Biochemist: The target is ribonuclease H: MTDNNEIHIYTDGGCWGNPGPGAWAYCILSDGESLEKNGGDAATTNNRMELTAVIEALTEIRRRQWDRRPVAVHTDSQYVKNGITSWIETWSRNGWKTAAKKPVKNQDLWVPLKELRDSLNIRWQWVKGHAGNEHNERCDALVQEAIASIQTEKRQHPG

The starting minibinder is: RPFIELPRKEKQARYNEVSARLFPHWRRRARRQPDGAGASDAELFARFNAWLFPRNQAAIRAQGRKLSYREENAVMFEVVKALLRRFEAEDGQ

Backbone model:
Amino acid sequence: MTDNNEIHIYTDGGCWGNPGPGAWAYCILSDGESLEKNGGDAATTNNRMELTAVIEALTEIRRRQWDRRPVAVHTDSQYVKNGITSWIETWSRNGWKTAAKKPVKNQDLWVPLKELRDSLNIRWQWVKGHAGNEHNERCDALVQEAIASIQTEKRQHPG
Amino acid sequence: RPFIELPRKEKQARYNEVSARLFPHWRRRARRQPDGAGASDAELFARFNAWLFPRNQAAIRAQGRKLSYREENAVMFEVVKALLRRFEAEDGQ
């Protein structure tokens, strides 16, 4: 029986063409096991995929009813970092508007991310680039696998 | 540093720079078609990526062996560079 330990989440996202085909992935480490998932999107952006990876991982934490366990989220996304550390509280209070009074980009992802974050005990680990951690490398491979799968599915059913 | 050794996100940034240069050449051809003449640049850019990515996948398959993802990314970069060189030559200097 393992002790109650911090859950570790590794996320990644990316896109060839911005916008263009892209994908997200996560790895959740819990109780000596690794839970992996990825997903592709034929027309998306880097930032949307980075956000989606985190949202999907945190949703899985909630689905598994692990919401009372501490969670460490590892990401190299500067966009996620800036949102979580600087922008999201102001946006929430001002109705999700930029300084120019325009709707915040990706509000449809930021709103659920804030709700998930607020419902969980999260510690954020901002990582610059991929530093050779095996879980970051695995997420990278899962992202590339999902992107490759987008084209295969489309070509199988042209008509 | 060789392209294949770069982190994936840096590879993507370099690829995206070349594809952005290729896009105006592709767009010129697309706007000659009725369904392209009135389309926004954002719509045309999405169509451009949908046109480009299968060519990348075909070039990867043409290598005749299973490639690592690092090798696949390098093939994709060579494809987009070759297309840019060809289109620049065709559209005039």
């Amino acid at each position: 029986m393992t002790d109650n330990n911090e859950i570790h989440i590794y996320t990644d996202g990316g896109c060839w063409g911005n916008p263009g085909p892209g994908a997200w992935a996560y790895c959740i480490l819990s109780d000596g096991e690794s839970l992996e998932k990825n997903g592709g999107d034929a027309a998306t952006t880097n930032n949307r995929m980075e956000l989606t990876a985190v949202i999907e991982a945190l949703t899985e934490i909630r689905r598994r009813q692990w919401d009372r366990r501490p969670v460490a989220v590892h990401t190299d996304s500067q966009y996620v970092k800036n949102g979580i550390t600087s922008w999201i509280e102001t946006w929430s209070r001002n109705g999700w508007k930029t300084a120019a009074k325009k709707p915040v980009k990706n509000q449809d992802l930021w709103v659920p991310l804030k709700e998930l974050r607020d419902s969980l005990n999260i510690r954020w680990q901002w990582v610059k680039g991929h530093a050779g951690n095996e879980h970051n490398e695995r997420c990278d491979a899962l992202v590339q696998e999902a992107i490759a799968s987008i084209q295969t599915e489309k070509r199988q059913h042209p008509g | 540093r060789p392209f294949i050794e770069l982190p994936r996100k840096e590879k993507q940034a370099r690829y995206n720079e070349v594809s952005a240069r290729l896009f105006p050449h592709w767009r010129r051809r697309a706007r000659r078609q009725p369904d392209g003449a009135g389309a926004s640049d954002a719509e045309l850019f999405a169509r451009f990526n949908a046109w480009l990515f299968p060519r990348n996948q075909a070039a990867i398959r043409a290598q005749g062996r299973k490639l690592s993802y690092r090798e696949e990314n390098a093939v994709m970069f060579e494809v987009v560079k070759a297309l840019l060189r060809r289109f620049e030559a065709e559209d005039g200097q």

None of these binders has been made or tested, so all structures and binding effects are predictions.

Does the binder mutation K11R leave the target bound more firmly?

Structural biologist: Yes, more firmly, by prediction, and it becomes the parent sequence. On helix 1, lysine grazes target W16, while arginine also brushes Q144. Binder N73 loses its hydrogen bond to Q144, so the contacts don't readily explain the gain.

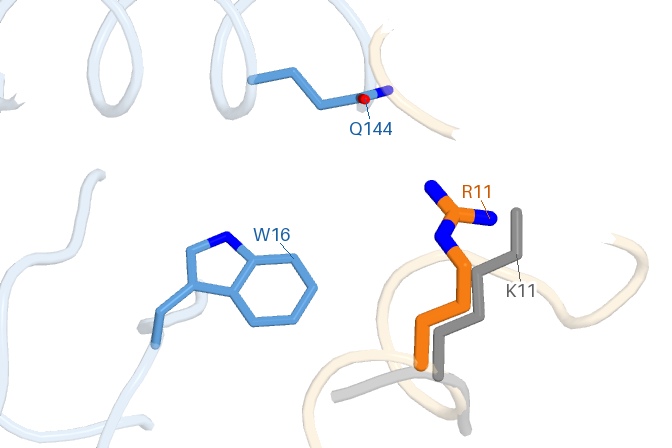
K11R beside target W16 and Q144, with the old side chain gray, the new one orange and target residues blue. Each close-up shows one of several predicted models, with close polar atoms joined by dashes; the text follows the consensus of the predictions, so the two can differ.

Biochemist: What is the impact of N56Q with N73F?

Structural biologist: Predicted binding strength falls sharply. In the parent, binder N56 makes no lasting contact and N73, on helix 3, rests against target W16. The variant has no reliable pose, so crowding by phenylalanine is only a guess.

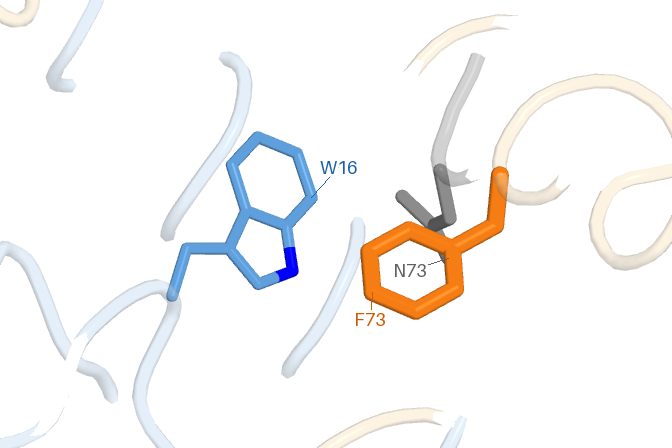
N73F beside target W16.

Biochemist: Could Q12E with S19H weaken the interaction?

Structural biologist: Unlikely; the pair is predicted to strengthen it, and both are carried forward. Binder E12 stays against target G14 and W16 and adds a hydrogen bond to the C15 backbone. Binder H19 reaches target G17, where serine had no steady partner. Either could help grip this strand and loop.

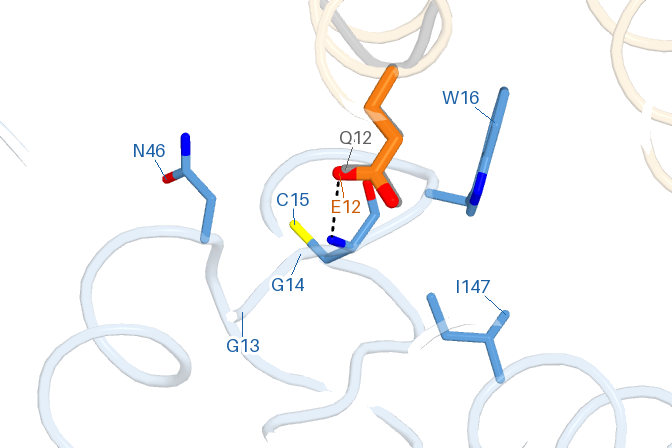
Q12E among target G14, C15 and W16.

Biochemist: Does E12Y hold the target more firmly than the parent sequence does?

Structural biologist: No, less firmly, as modelled. Tyrosine reaches target I147 but gives up the hydrogen bond to the C15 backbone, which probably matters more than added bulk.

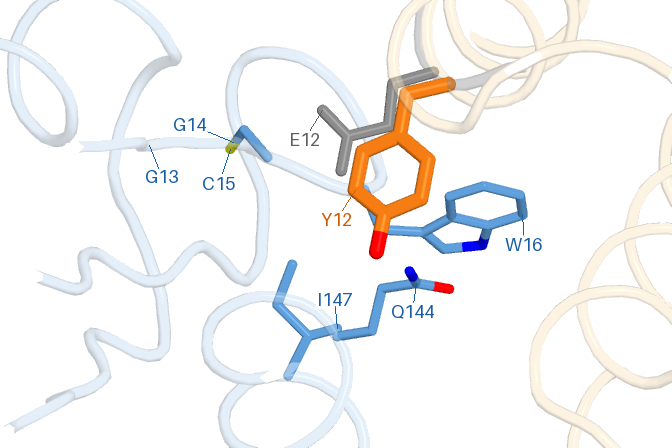
E12Y near target C15, W16 and I147.

Biochemist: How does R8D with K9R affect binding strength?

Structural biologist: It is predicted to drop greatly, with no trustworthy pose. In the parent, binder R8 forms salt bridges with target D12 and D140, and binder K9 with target D12, E50 and D76. This acidic cluster would probably repel aspartate, though the two mutations aren't separated.

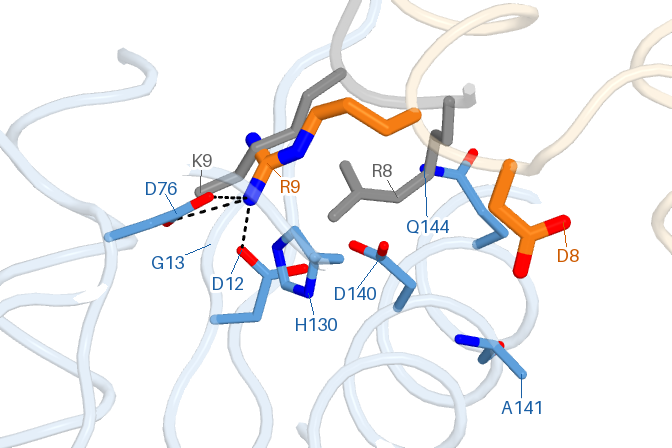
R8D and K9R near target D12, D76 and D140.

Biochemist: Could E72S weaken the interaction?

Structural biologist: Yes, the prediction is much weaker binding. Binder E72, on helix 3, forms a salt bridge with target R155 that short, neutral serine cannot replace. Binder Q57 also lets go of R155, suggesting that glutamate holds the arginine in place.

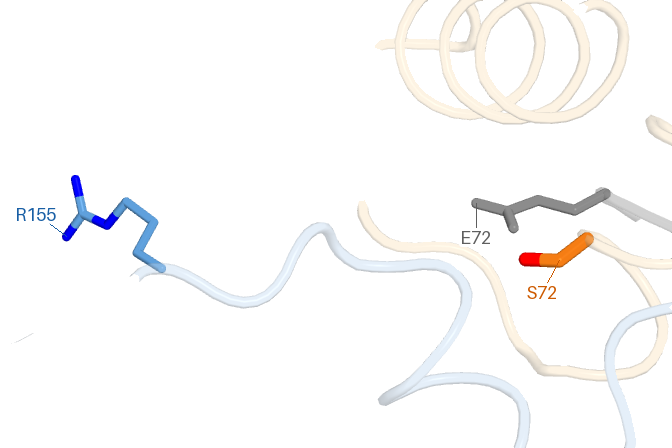
E72S beside target R155.

Biochemist: I'm curious whether F53R gives a firmer hold.

Structural biologist: No, the modelled hold is about as firm, and the parent stays. On helix 2, phenylalanine lies against target K154 and R155; arginine only skims Q151, E153 and K154. The salt bridge and hydrogen bond to R155 also go, perhaps offset by binder Y69 meeting target A148.

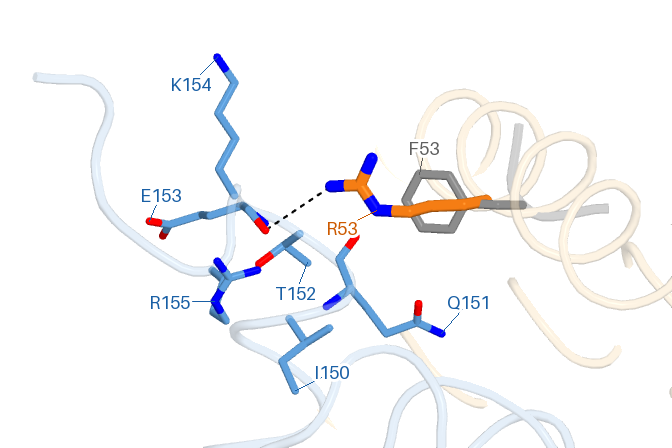
F53R near target Q151, E153, K154 and R155.

Biochemist: What does R8K with F45N do to binding strength?

Structural biologist: The computed strength decreases greatly. Binder K8 keeps the salt bridge to target D12 but not D140, and leaves V143 and Q144. Binder N45 replaces ring packing against target P19 with a hydrogen bond to its backbone. Losing either arginine's broad charged group or the nonpolar contact could be responsible.

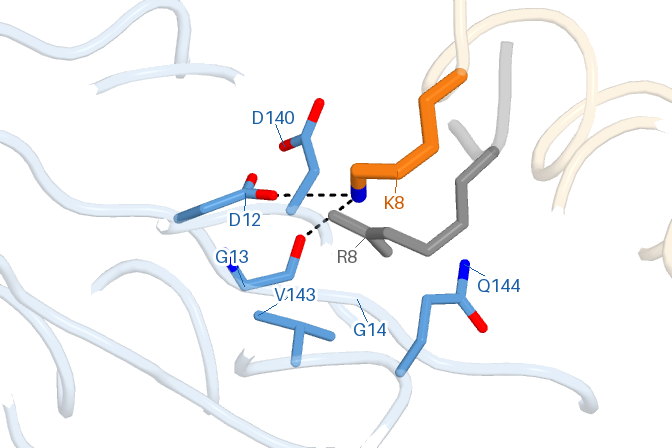
R8K among target D12, D140, V143 and Q144.

Biochemist: Might R8Y with K9N weaken the interaction?

Structural biologist: Yes, severely, according to the prediction. Binder Y8 lies against target D140, V143 and Q144 and hydrogen-bonds to W16, while binder N9 hardly reaches target H130. Both positions lose every salt bridge to the acidic cluster, the likely cause.

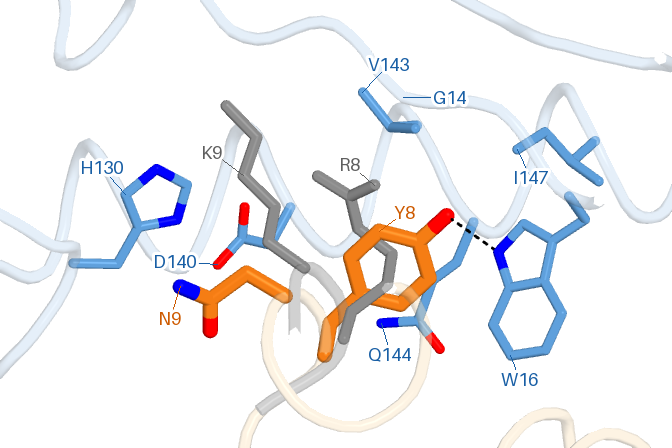
R8Y and K9N near target W16, H130 and D140.

Biochemist: Is the target bound more firmly with F45V and N49Y?

Structural biologist: No, less firmly, in the prediction. The smaller valine still touches target P19. Binder Y49 trades asparagine's hydrogen bond to the P19 backbone for contact with target P21 and K154. That may be a poor exchange, although valine could share the blame.

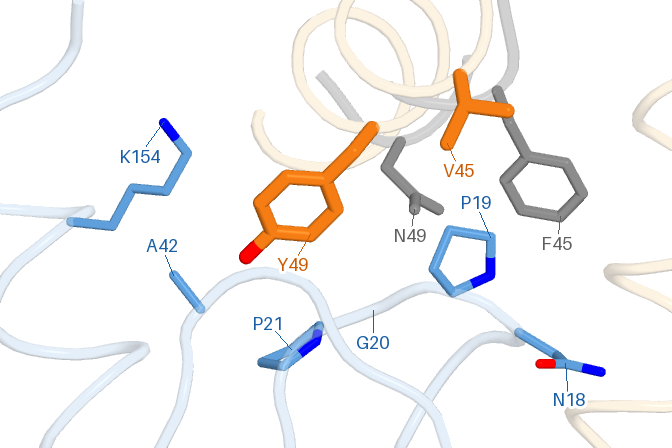
F45V and N49Y near target P19, P21 and K154.

Biochemist: Tell me the impact of E12Y with F45L.

Structural biologist: Modelled binding strength decreases steeply. Leucine retains contact with target P19, while tyrosine again forfeits the hydrogen bond to target C15. The drop exceeds that of E12Y alone, suggesting that leucine imperfectly replaces the aromatic ring here.

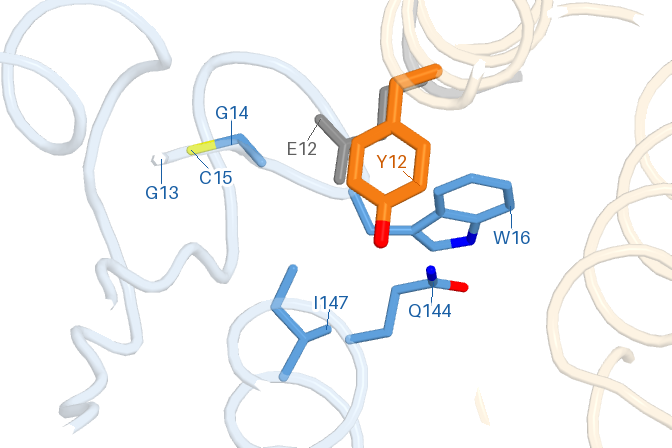
E12Y among target G14, C15, W16 and I147.

Biochemist: Could R8Y with M76I loosen the interaction?

Structural biologist: Yes, it is expected to be far weaker. Isoleucine touches target W16, as methionine does. Tyrosine hydrogen-bonds to W16 but loses the salt bridges to target D12 and D140. Binder K9 remains, so one positive charge may be insufficient, though isoleucine could also contribute.

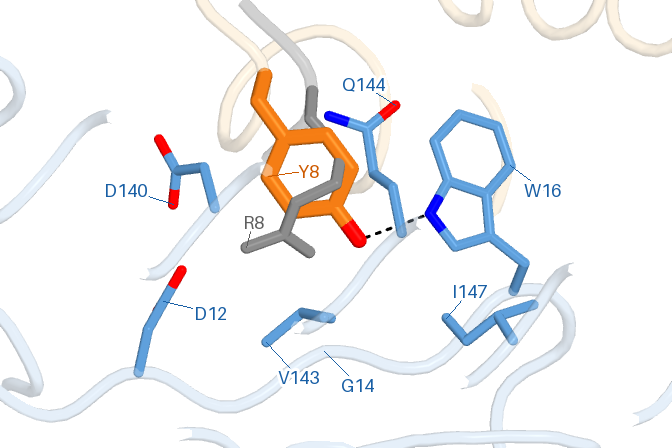
R8Y near target D12, W16 and D140.

Biochemist: Does K9N with F53K make the grip firmer?

Structural biologist: No, the predicted grip is much looser. Binder N9 loses its salt bridges and just grazes target D76, while binder position 53 shifts from target K154 and R155 to Q151. Since F53R is tolerated, K9N is the likelier cause.

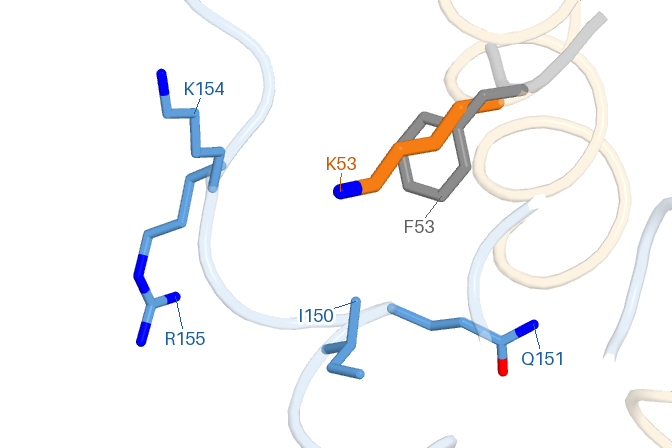
F53K near target Q151, K154 and R155.

Biochemist: How does N73H change binding strength?

Structural biologist: It decreases in the prediction. Histidine sits against target W16, as asparagine does, but binder Y69 loses its hydrogen bond to that tryptophan. The larger side chain may crowd the site.

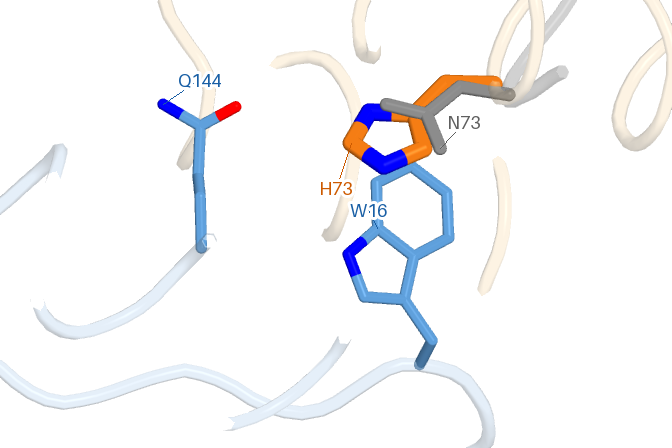
N73H beside target W16 and Q144.

Biochemist: Could N73H with M76A weaken the interaction?

Structural biologist: Unlikely; computed binding strengthens, and this variant becomes the parent sequence. Binder H73 stays against target W16, which alanine scarcely reaches and binder R11 and E12 no longer press on. Binder Y69 keeps its hydrogen bond and settles against target W16 and I147. Since N73H alone does worse, trimming methionine plausibly makes room for histidine.

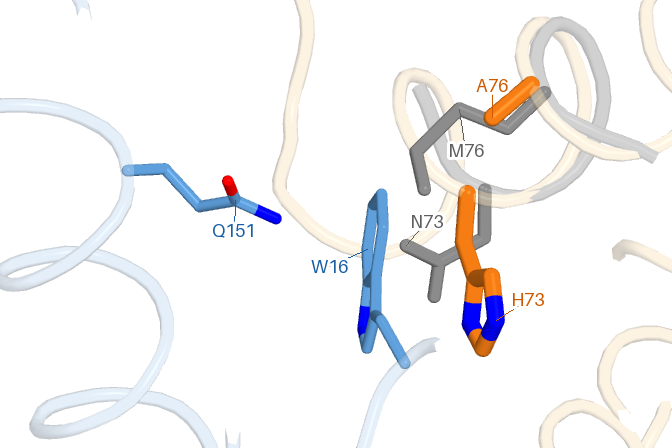
N73H and M76A near target W16 and Q151.

Biochemist: Would K9N with Y69I bind the target more firmly?

Structural biologist: No, far less firmly, by prediction, and no dependable pose emerges. Asparagine lacks the charge that binder K9 offers the acidic cluster, and isoleucine cannot reproduce tyrosine's hydrogen bond to target W16. Either loss could matter.

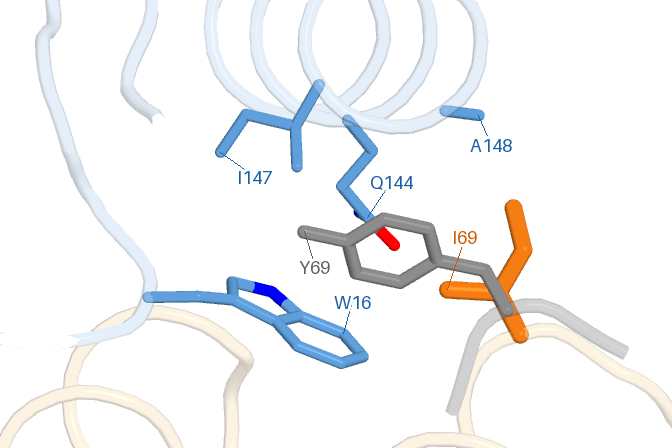
Y69I, with the variant laid onto the parent's pose, near target W16, Q144 and I147.

Biochemist: What is the effect of E12Q with A76M?

Structural biologist: Predicted binding strength falls greatly. Both restored side chains contact target W16, but binder Y69 loses its hold there, and binder Q12 lacks the hydrogen bond to target C15. This fits methionine and histidine being poor neighbours, although glutamine may contribute.

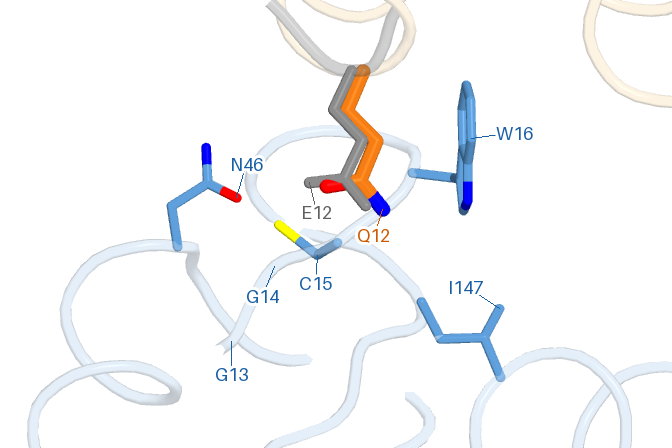
E12Q among target G14, C15 and W16.

Biochemist: Which design is best overall?

Structural biologist: The one carrying K11R, Q12E, S19H, N73H and M76A. It is predicted to bind far better than the start, with a confidently modelled interface.

Its sequence is: RPFIELPRKEREARYNEVHARLFPHWRRRARRQPDGAGASDAELFARFNAWLFPRNQAAIRAQGRKLSYREEHAVAFEVVKALLRRFEAEDGQ

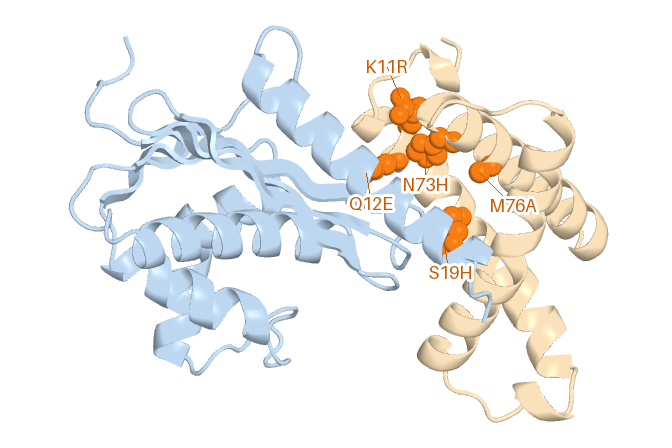
The whole final complex, with the target pale blue, the binder pale orange and side chains that differ from the start as orange spheres.

Biochemist: What does this target want from a binder?

Structural biologist: The predictions favor positive charge from binder R8 and K9 facing target D12, E50, D76 and D140, and negative charge from binder E72 facing target R155. Along the target's strand and loop, they favor binder E12 hydrogen-bonding to the C15 backbone, together with binder H19 against G17. Target P19 appears best served by the ring of binder F45 and a hydrogen bond from binder N49.

Around target W16, fit seems to count more than bulk: binder Y69 and H73 do well with a small alanine at 76. Arginine is preferred over lysine at binder position 11 and tolerated at 53.

The predictions argue against replacing binder R8 or K9, though that evidence comes from paired mutations. They also disfavor serine at binder position 72, tyrosine at 12, and a ring at 73 while methionine occupies 76.